# Substitutions in a minibinder against a Rhizobiaceae cupin

The target is a cupin from Rhizobiaceae.

Target sequence: MASESQSIVLGPDGGRRYDMGAIQAVFKADGPETQGRFSISEWWVEARHEGPGAHKHDDNDEIFYVIEGAASILVGDAWHQMAKGSICVIPRGTMHDFRNASTSRMGLLNVFVGGPFEEMMPAIVDWYCDNPAKRLD

Starting binder: MEREKFRFSSKEELREFLKSVPEEYAVVVEIEDGTLYYILGPGNVDFPSEGEFTALVVRRERR

Predicted starting complex, target first:
Amino acid sequence: MASESQSIVLGPDGGRRYDMGAIQAVFKADGPETQGRFSISEWWVEARHEGPGAHKHDDNDEIFYVIEGAASILVGDAWHQMAKGSICVIPRGTMHDFRNASTSRMGLLNVFVGGPFEEMMPAIVDWYCDNPAKRLD
Amino acid sequence: MEREKFRFSSKEELREFLKSVPEEYAVVVEIEDGTLYYILGPGNVDFPSEGEFTALVVRRERR
């Protein structure tokens, strides 16, 4: 019965963690657990740090919701300043980025709709080994 | 192959390379201005026509 959905209930410490220095990700739900429909992760960025840099993916829509602090989020060619509780929906193929221009830690809840983006994480972590997140001035 | 970097000077060479990458790998492509493309599997990604491309190839994480 490969098509059945499963329930996912995690405490605050649950999930698979990826450490990229000033950026950390915690995946709370992976694609296989949702029959390939989506994955859910938290993304944390230290004060005054850039994020991953402008990027895009053709296989996922992305949803960001600000759970802590304030975020600067690039959507297309424009940066948006998002207070705690703000949301944005980024259709696949749209250039995006995020960064923390504030003096406190920033946290985002993220949903990847579509392909199994979490499988990308080893490449992303490896990228940060050679390309640490930069501080903002 | 656990981790490899490749450089290309044309969009055409990059696209042919991406078609050759086995499905168990993920690719990060950096274009000349620092923009990143995250690639899982074959696709029709529209890259800029000119400039240098760096591709980092790393095994995907399977669950």

Every structure and binding outcome here comes from computation, and nothing has been measured.

## Design 1: E61R

The binder's loop residue Glu61 forms a salt bridge with the target's Arg16, hydrogen-bonds to Tyr18 and the Glu119 backbone, and touches Pro122. With arginine, predicted affinity is about the same, so the starting design remains the parent.

Arg61 keeps both hydrogen bonds and pairs with the target's Asp30, but sits near the like-charged Arg16. The binder's Arg63 loses its own Asp30 bridge, so gains and losses may cancel.

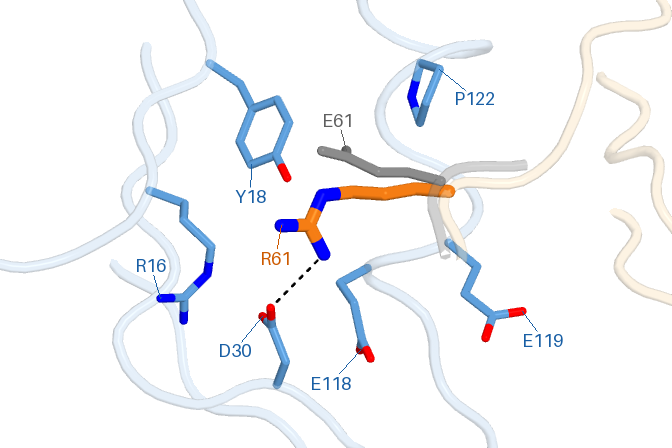
E61R beside the target's Arg16, Tyr18 and Asp30, with the old side chain gray, the new one orange and target residues blue. In every panel, a dashed line is a polar contact in that particular model; a bond that most other predictions lack is treated as absent in the text.

## Design 2: Y38F

Tyr38, on the binder's third strand, lies against the target's His55, Phe117, Met120 and Ile124. Phenylalanine leaves predicted affinity essentially unchanged and is not kept. The ring retains these neighbors and adds Pro52, suggesting that the hydroxyl contributes little.

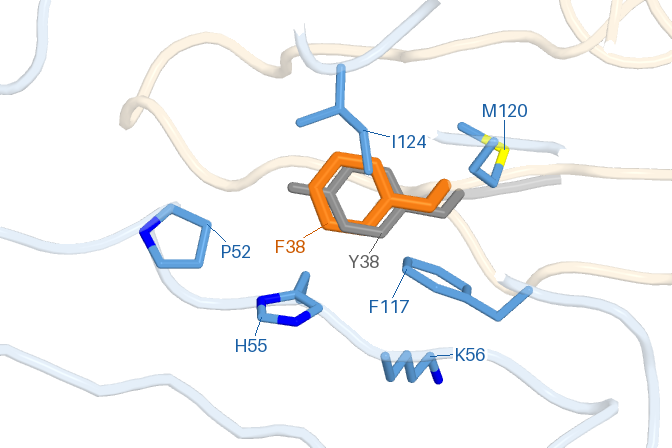
Y38F among the target's Pro52, His55, Phe117, Met120 and Ile124.

## Design 3: R60Q

Arg60, in the binder's final loop, makes a salt bridge with the target's Glu119. The glutamine design is predicted to bind worse and is dropped. Its placement on the target is uncertain, but losing the charge pair is a plausible cause.

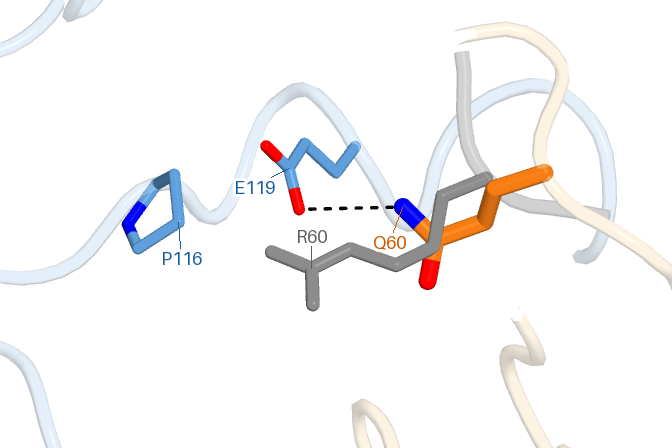
R60Q near the target's Pro116 and Glu119.

## Design 4: R3Y

On the binder's first strand, Arg3 bridges to the target's Asp126 and Asp130. Predicted affinity is far lower with tyrosine, and arginine stays. No reliable binding arrangement emerges, perhaps because a neutral ring cannot balance two carboxylates.

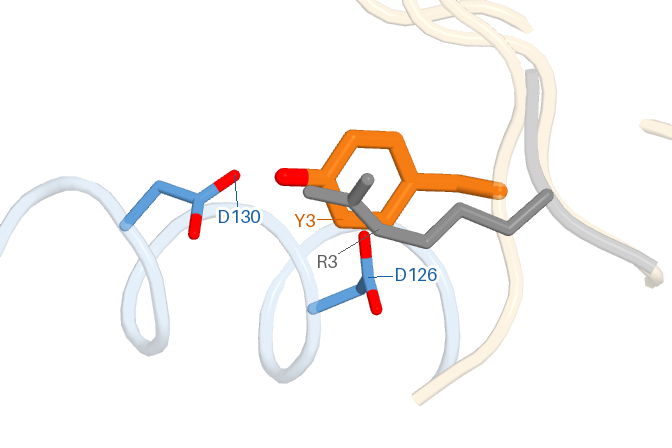
R3Y overlaid on the parent's pose, with the target's Asp126 and Asp130.

## Design 5: Y37E

Tyr37, on the binder's third strand, rests against the target's Lys56. With glutamate the design is predicted to bind better, and it becomes the parent.

Glu37 keeps that contact and adds a salt bridge to Lys56, which probably outweighs repulsion from the target's nearby Asp58. The binder's Leu40 also gains contact with the target's Pro116.

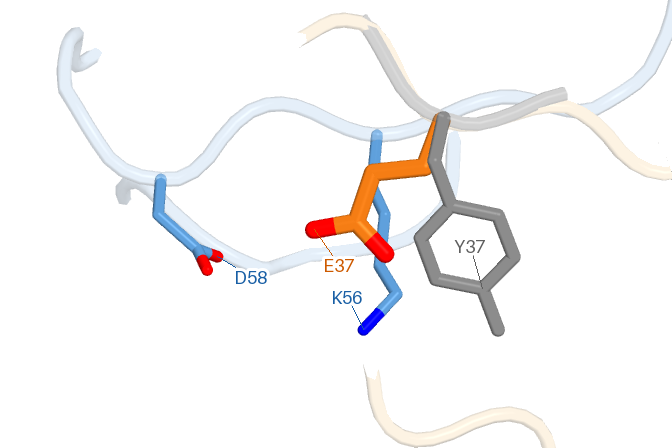
Y37E with the target's Lys56 and Asp58.

## Design 6: E61L

In this parent, the binder's Glu61 hydrogen-bonds to the target's Tyr18 and the Glu119 backbone, and touches Glu119 and Pro122. Leucine gives higher predicted affinity and is carried forward with Y37E.

Leu61 gives up the Tyr18 bond and keeps the rest. A nonpolar side chain may suit the proline ring better, and it removes a negative charge from beside Glu119.

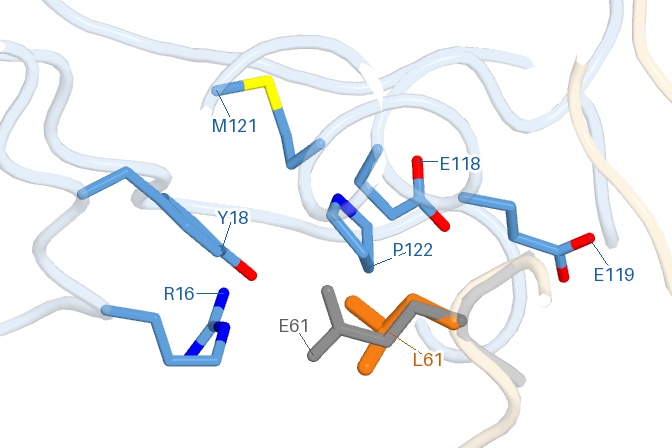
E61L near the target's Tyr18, Glu119 and Pro122.

## Design 7: Y38H

The binder's Tyr38 now also touches the target's His57 and makes a backbone hydrogen bond with Lys56. Histidine makes little difference to predicted affinity, so the parent stands.

His38 loses those two interactions but still meets His55, Phe117, Met120 and Ile124. These shared ring contacts may be what matters most.

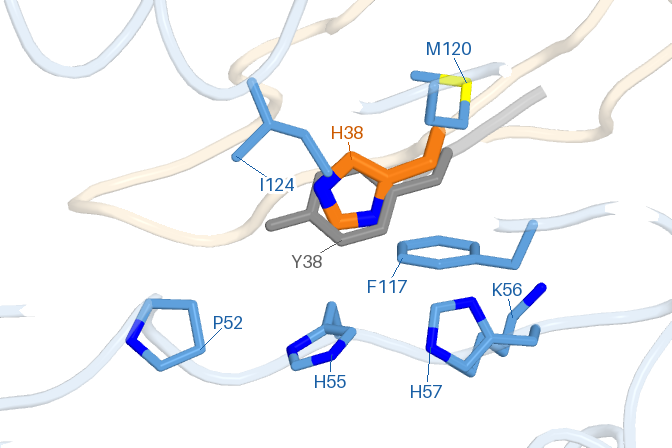
His55, His57, Phe117, Met120 and Ile124 of the target around Y38H.

## Design 8: V58Y

Val58, on the binder's fourth strand, sits against Pro122, Ala123 and Asp126 of a target helix. The tyrosine design is predicted to bind far worse and is discarded.

Tyr58 hydrogen-bonds to Asp126 but loses Pro122. The binder's Arg3 and Leu56 no longer nestle against Asp126, and its Lys5 loses a salt bridge to the target's Asp130. The bulky ring likely disturbs the fit along the helix.

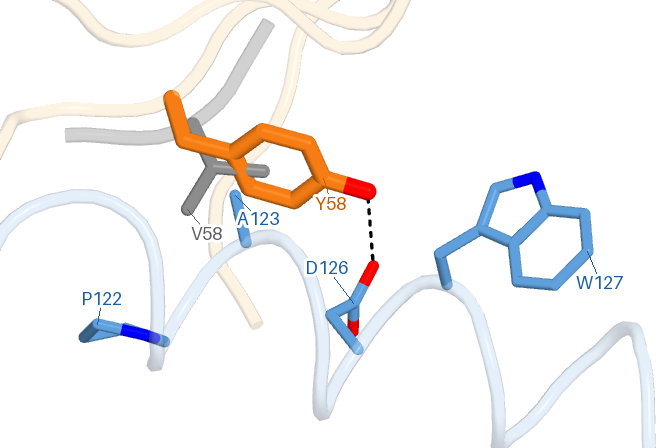
V58Y against the target's Pro122, Ala123 and Asp126.

## Design 9: E30F

Glu30, on the binder's second strand, only grazes the target's Trp127 in this parent. Phenylalanine brings far lower predicted affinity and is not adopted. The complex cannot be modelled with confidence, so contacts offer no explanation, though there may be too little room for a ring.

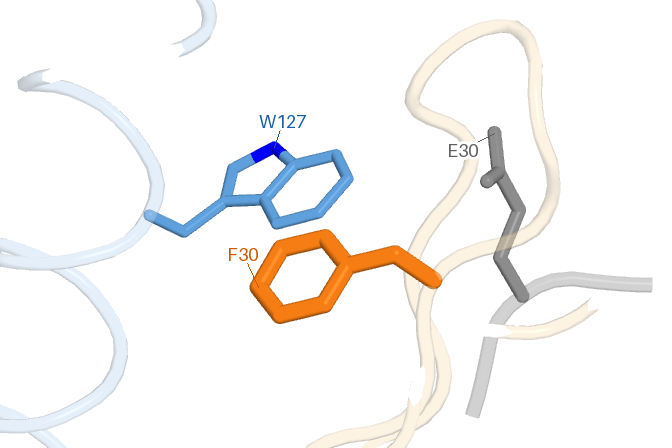
E30F beside the target's Trp127.

## Design 10: A26K

Ala26, on the same binder strand, touches the target's Met120. With lysine, predicted affinity is far lower, and alanine stays. The binder's position becomes uncertain, possibly because a long, charged side chain fits poorly where a methyl group met a nonpolar surface.

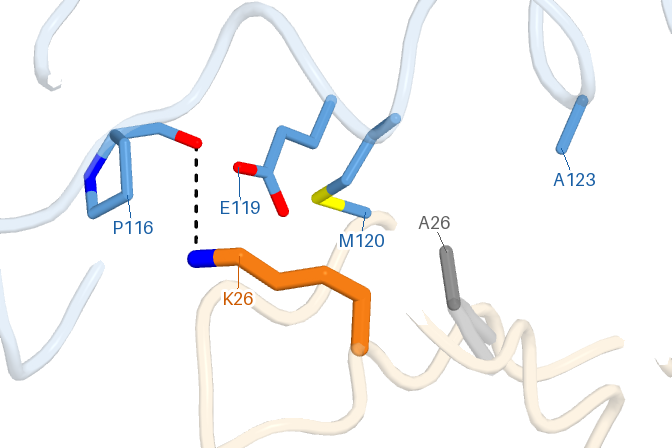
A26K near the target's Glu119, Met120 and Ala123.

## Design 11: L61R

The binder's Leu61 contacts the target's Glu119 and Pro122. Arginine is predicted to bind worse, so leucine is retained.

As in design 1, Arg61 bonds to the target's Tyr18 and Asp30 while approaching Arg16, and the binder's Arg63 loses its Asp30 bridge. This exchange only matched glutamate, so falling short of leucine is consistent.

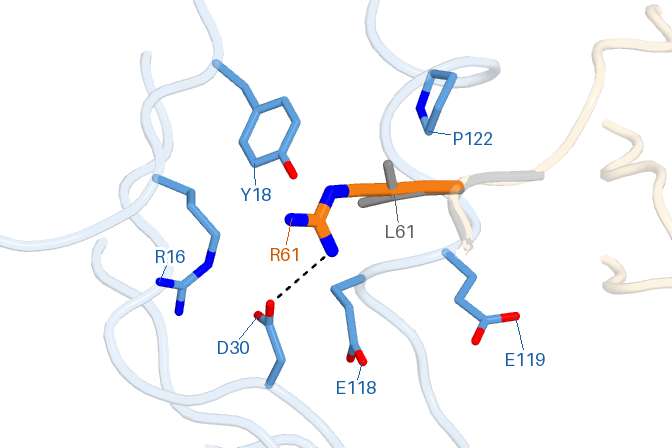
L61R with the target's Arg16, Tyr18, Asp30 and Glu119.

## Design 12: E37I

The binder's Glu37 pairs with the target's Lys56, close to Asp58. Predicted affinity is lower with isoleucine, and the parent is unchanged.

Ile37 hardly reaches Lys56, and the binder's Leu40 loses the target's Pro116. Relief from Asp58 apparently does not make up for the missing salt bridge.

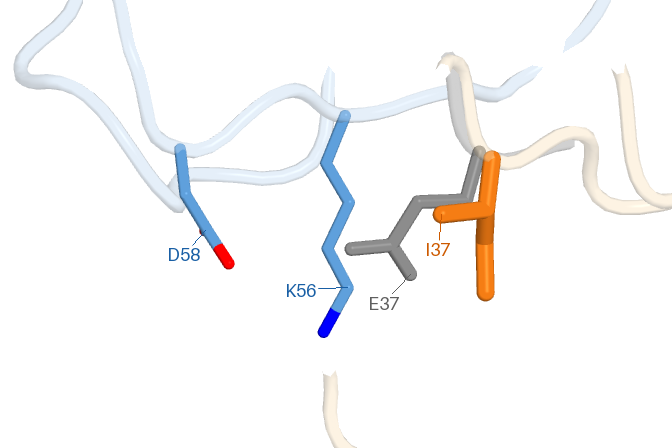
E37I next to the target's Lys56 and Asp58.

## Design 13: L61Q

Glutamine replaces the binder's Leu61, which lies against the target's Glu119 and Pro122. This design is predicted to bind worse and is set aside.

Gln61 keeps leucine's contacts and restores the hydrogen bond to Tyr18. Since neutral glutamine also trails leucine, nonpolar character probably matters here beyond simply removing a charge.

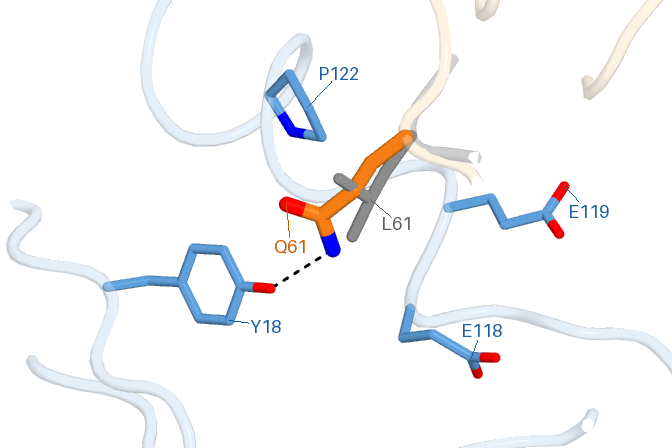
L61Q among the target's Tyr18, Glu119 and Pro122.

## Design 14: Y38F

This substitution returns in a parent carrying Glu37 and Leu61, where the binder's Tyr38 touches the target's His55, His57, Phe117, Met120 and Ile124. Predicted affinity is higher, and the design becomes the parent.

Phe38 keeps all of tyrosine's contacts. Elsewhere, the binder's Glu30 gains a hydrogen bond to Trp127, its Leu36 meets Pro52, and its Phe47 meets Lys56. Removing the hydroxyl may let the interface settle, and the contrast with design 2 suggests that this depends on the earlier substitutions.

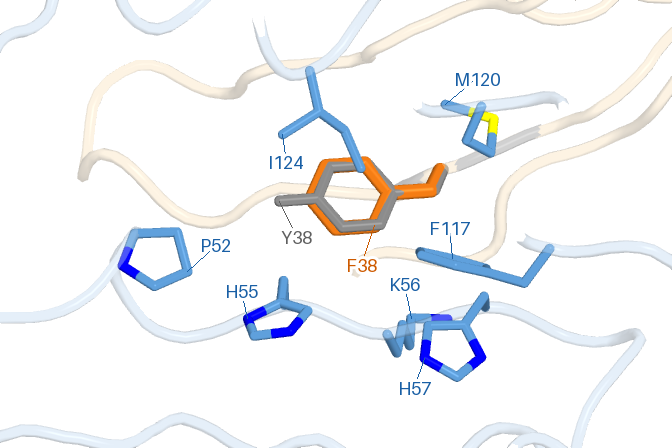
Y38F surrounded by the target's His55, His57, Phe117, Met120 and Ile124.

## Design 15: E37M

Methionine replaces the binder's Glu37, the salt-bridge partner of the target's Lys56. The design is predicted to bind worse, so glutamate stays.

Met37 touches Lys56 without pairing with its charge. The binder's Leu36 loses its His55 contact and its backbone bond to Lys56, and its Glu30 loses the Trp127 bond. As with tyrosine and isoleucine, contact alone seems a poor substitute for the charge pair.

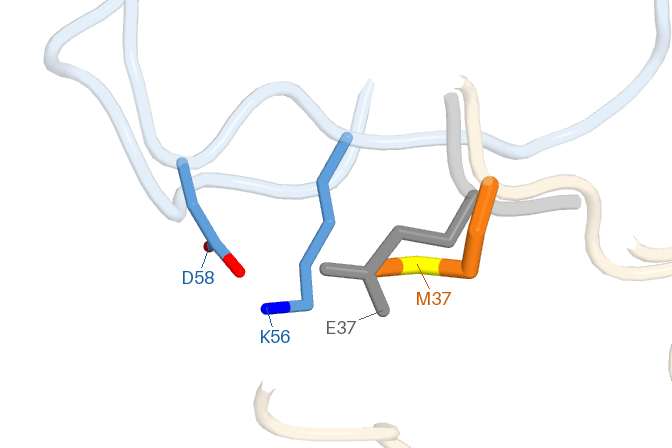
E37M beside the target's Lys56 and Asp58.

## Design 16: V27I

Val27, on the binder's second strand, makes only marginal contact with the target's Met120. Isoleucine gives lower predicted affinity and is not kept.

Ile27 is just as peripheral, yet the binder's Glu30 loses its bond to Trp127 and its Phe47 loses Lys56. The effect is probably indirect, perhaps through altered packing within the binder.

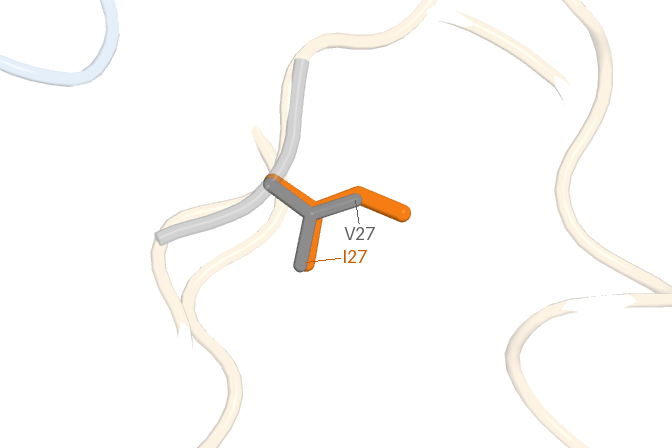
V27I, with no target residue close enough to be drawn.

## The final design: Y37E, Y38F and E61L

Design 14 is the best overall. It is predicted to bind far better than the starting design, with a confidently modelled interface.

Final binder: MEREKFRFSSKEELREFLKSVPEEYAVVVEIEDGTLEFILGPGNVDFPSEGEFTALVVRRLRR

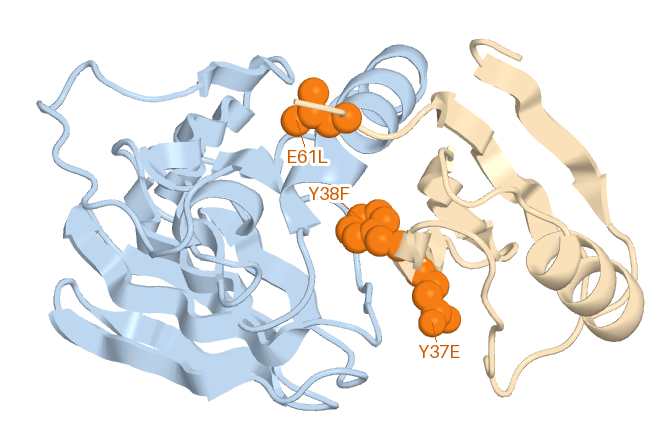
The final complex, with the target pale blue, the binder pale orange and the substituted side chains as orange spheres.

## What this target wants

The predictions favor a binder strand that makes backbone hydrogen bonds to the target's Ala54 and Lys56, through binder positions 36 and 38. Between them, position 37 does best with glutamate facing Lys56. Position 38 accommodates each ring tried against the target's His55, Phe117, Met120 and Ile124, with phenylalanine preferred once Glu37 and Leu61 are present.

Along the target's helical surface, the models favor compact nonpolar residues: the binder's Ala26 against Met120, and its Val58 against Pro122 and Ala123. Binder position 61 prefers leucine by Pro122 over the polar residues tried. The target's acidic residues call for positive partners, with the binder's Arg3 at Asp126 and Asp130 and its Arg60 at Glu119. The binder's Lys5, Val28, Leu36, Leu40 and Leu56 also line the interface but remain untested.

The predictions argue against removing the charges at binder positions 3, 37 and 60, and against larger side chains at 26, 27, 30 and 58. A new hydrogen bond is not enough to justify a substitution, especially when it costs contacts elsewhere.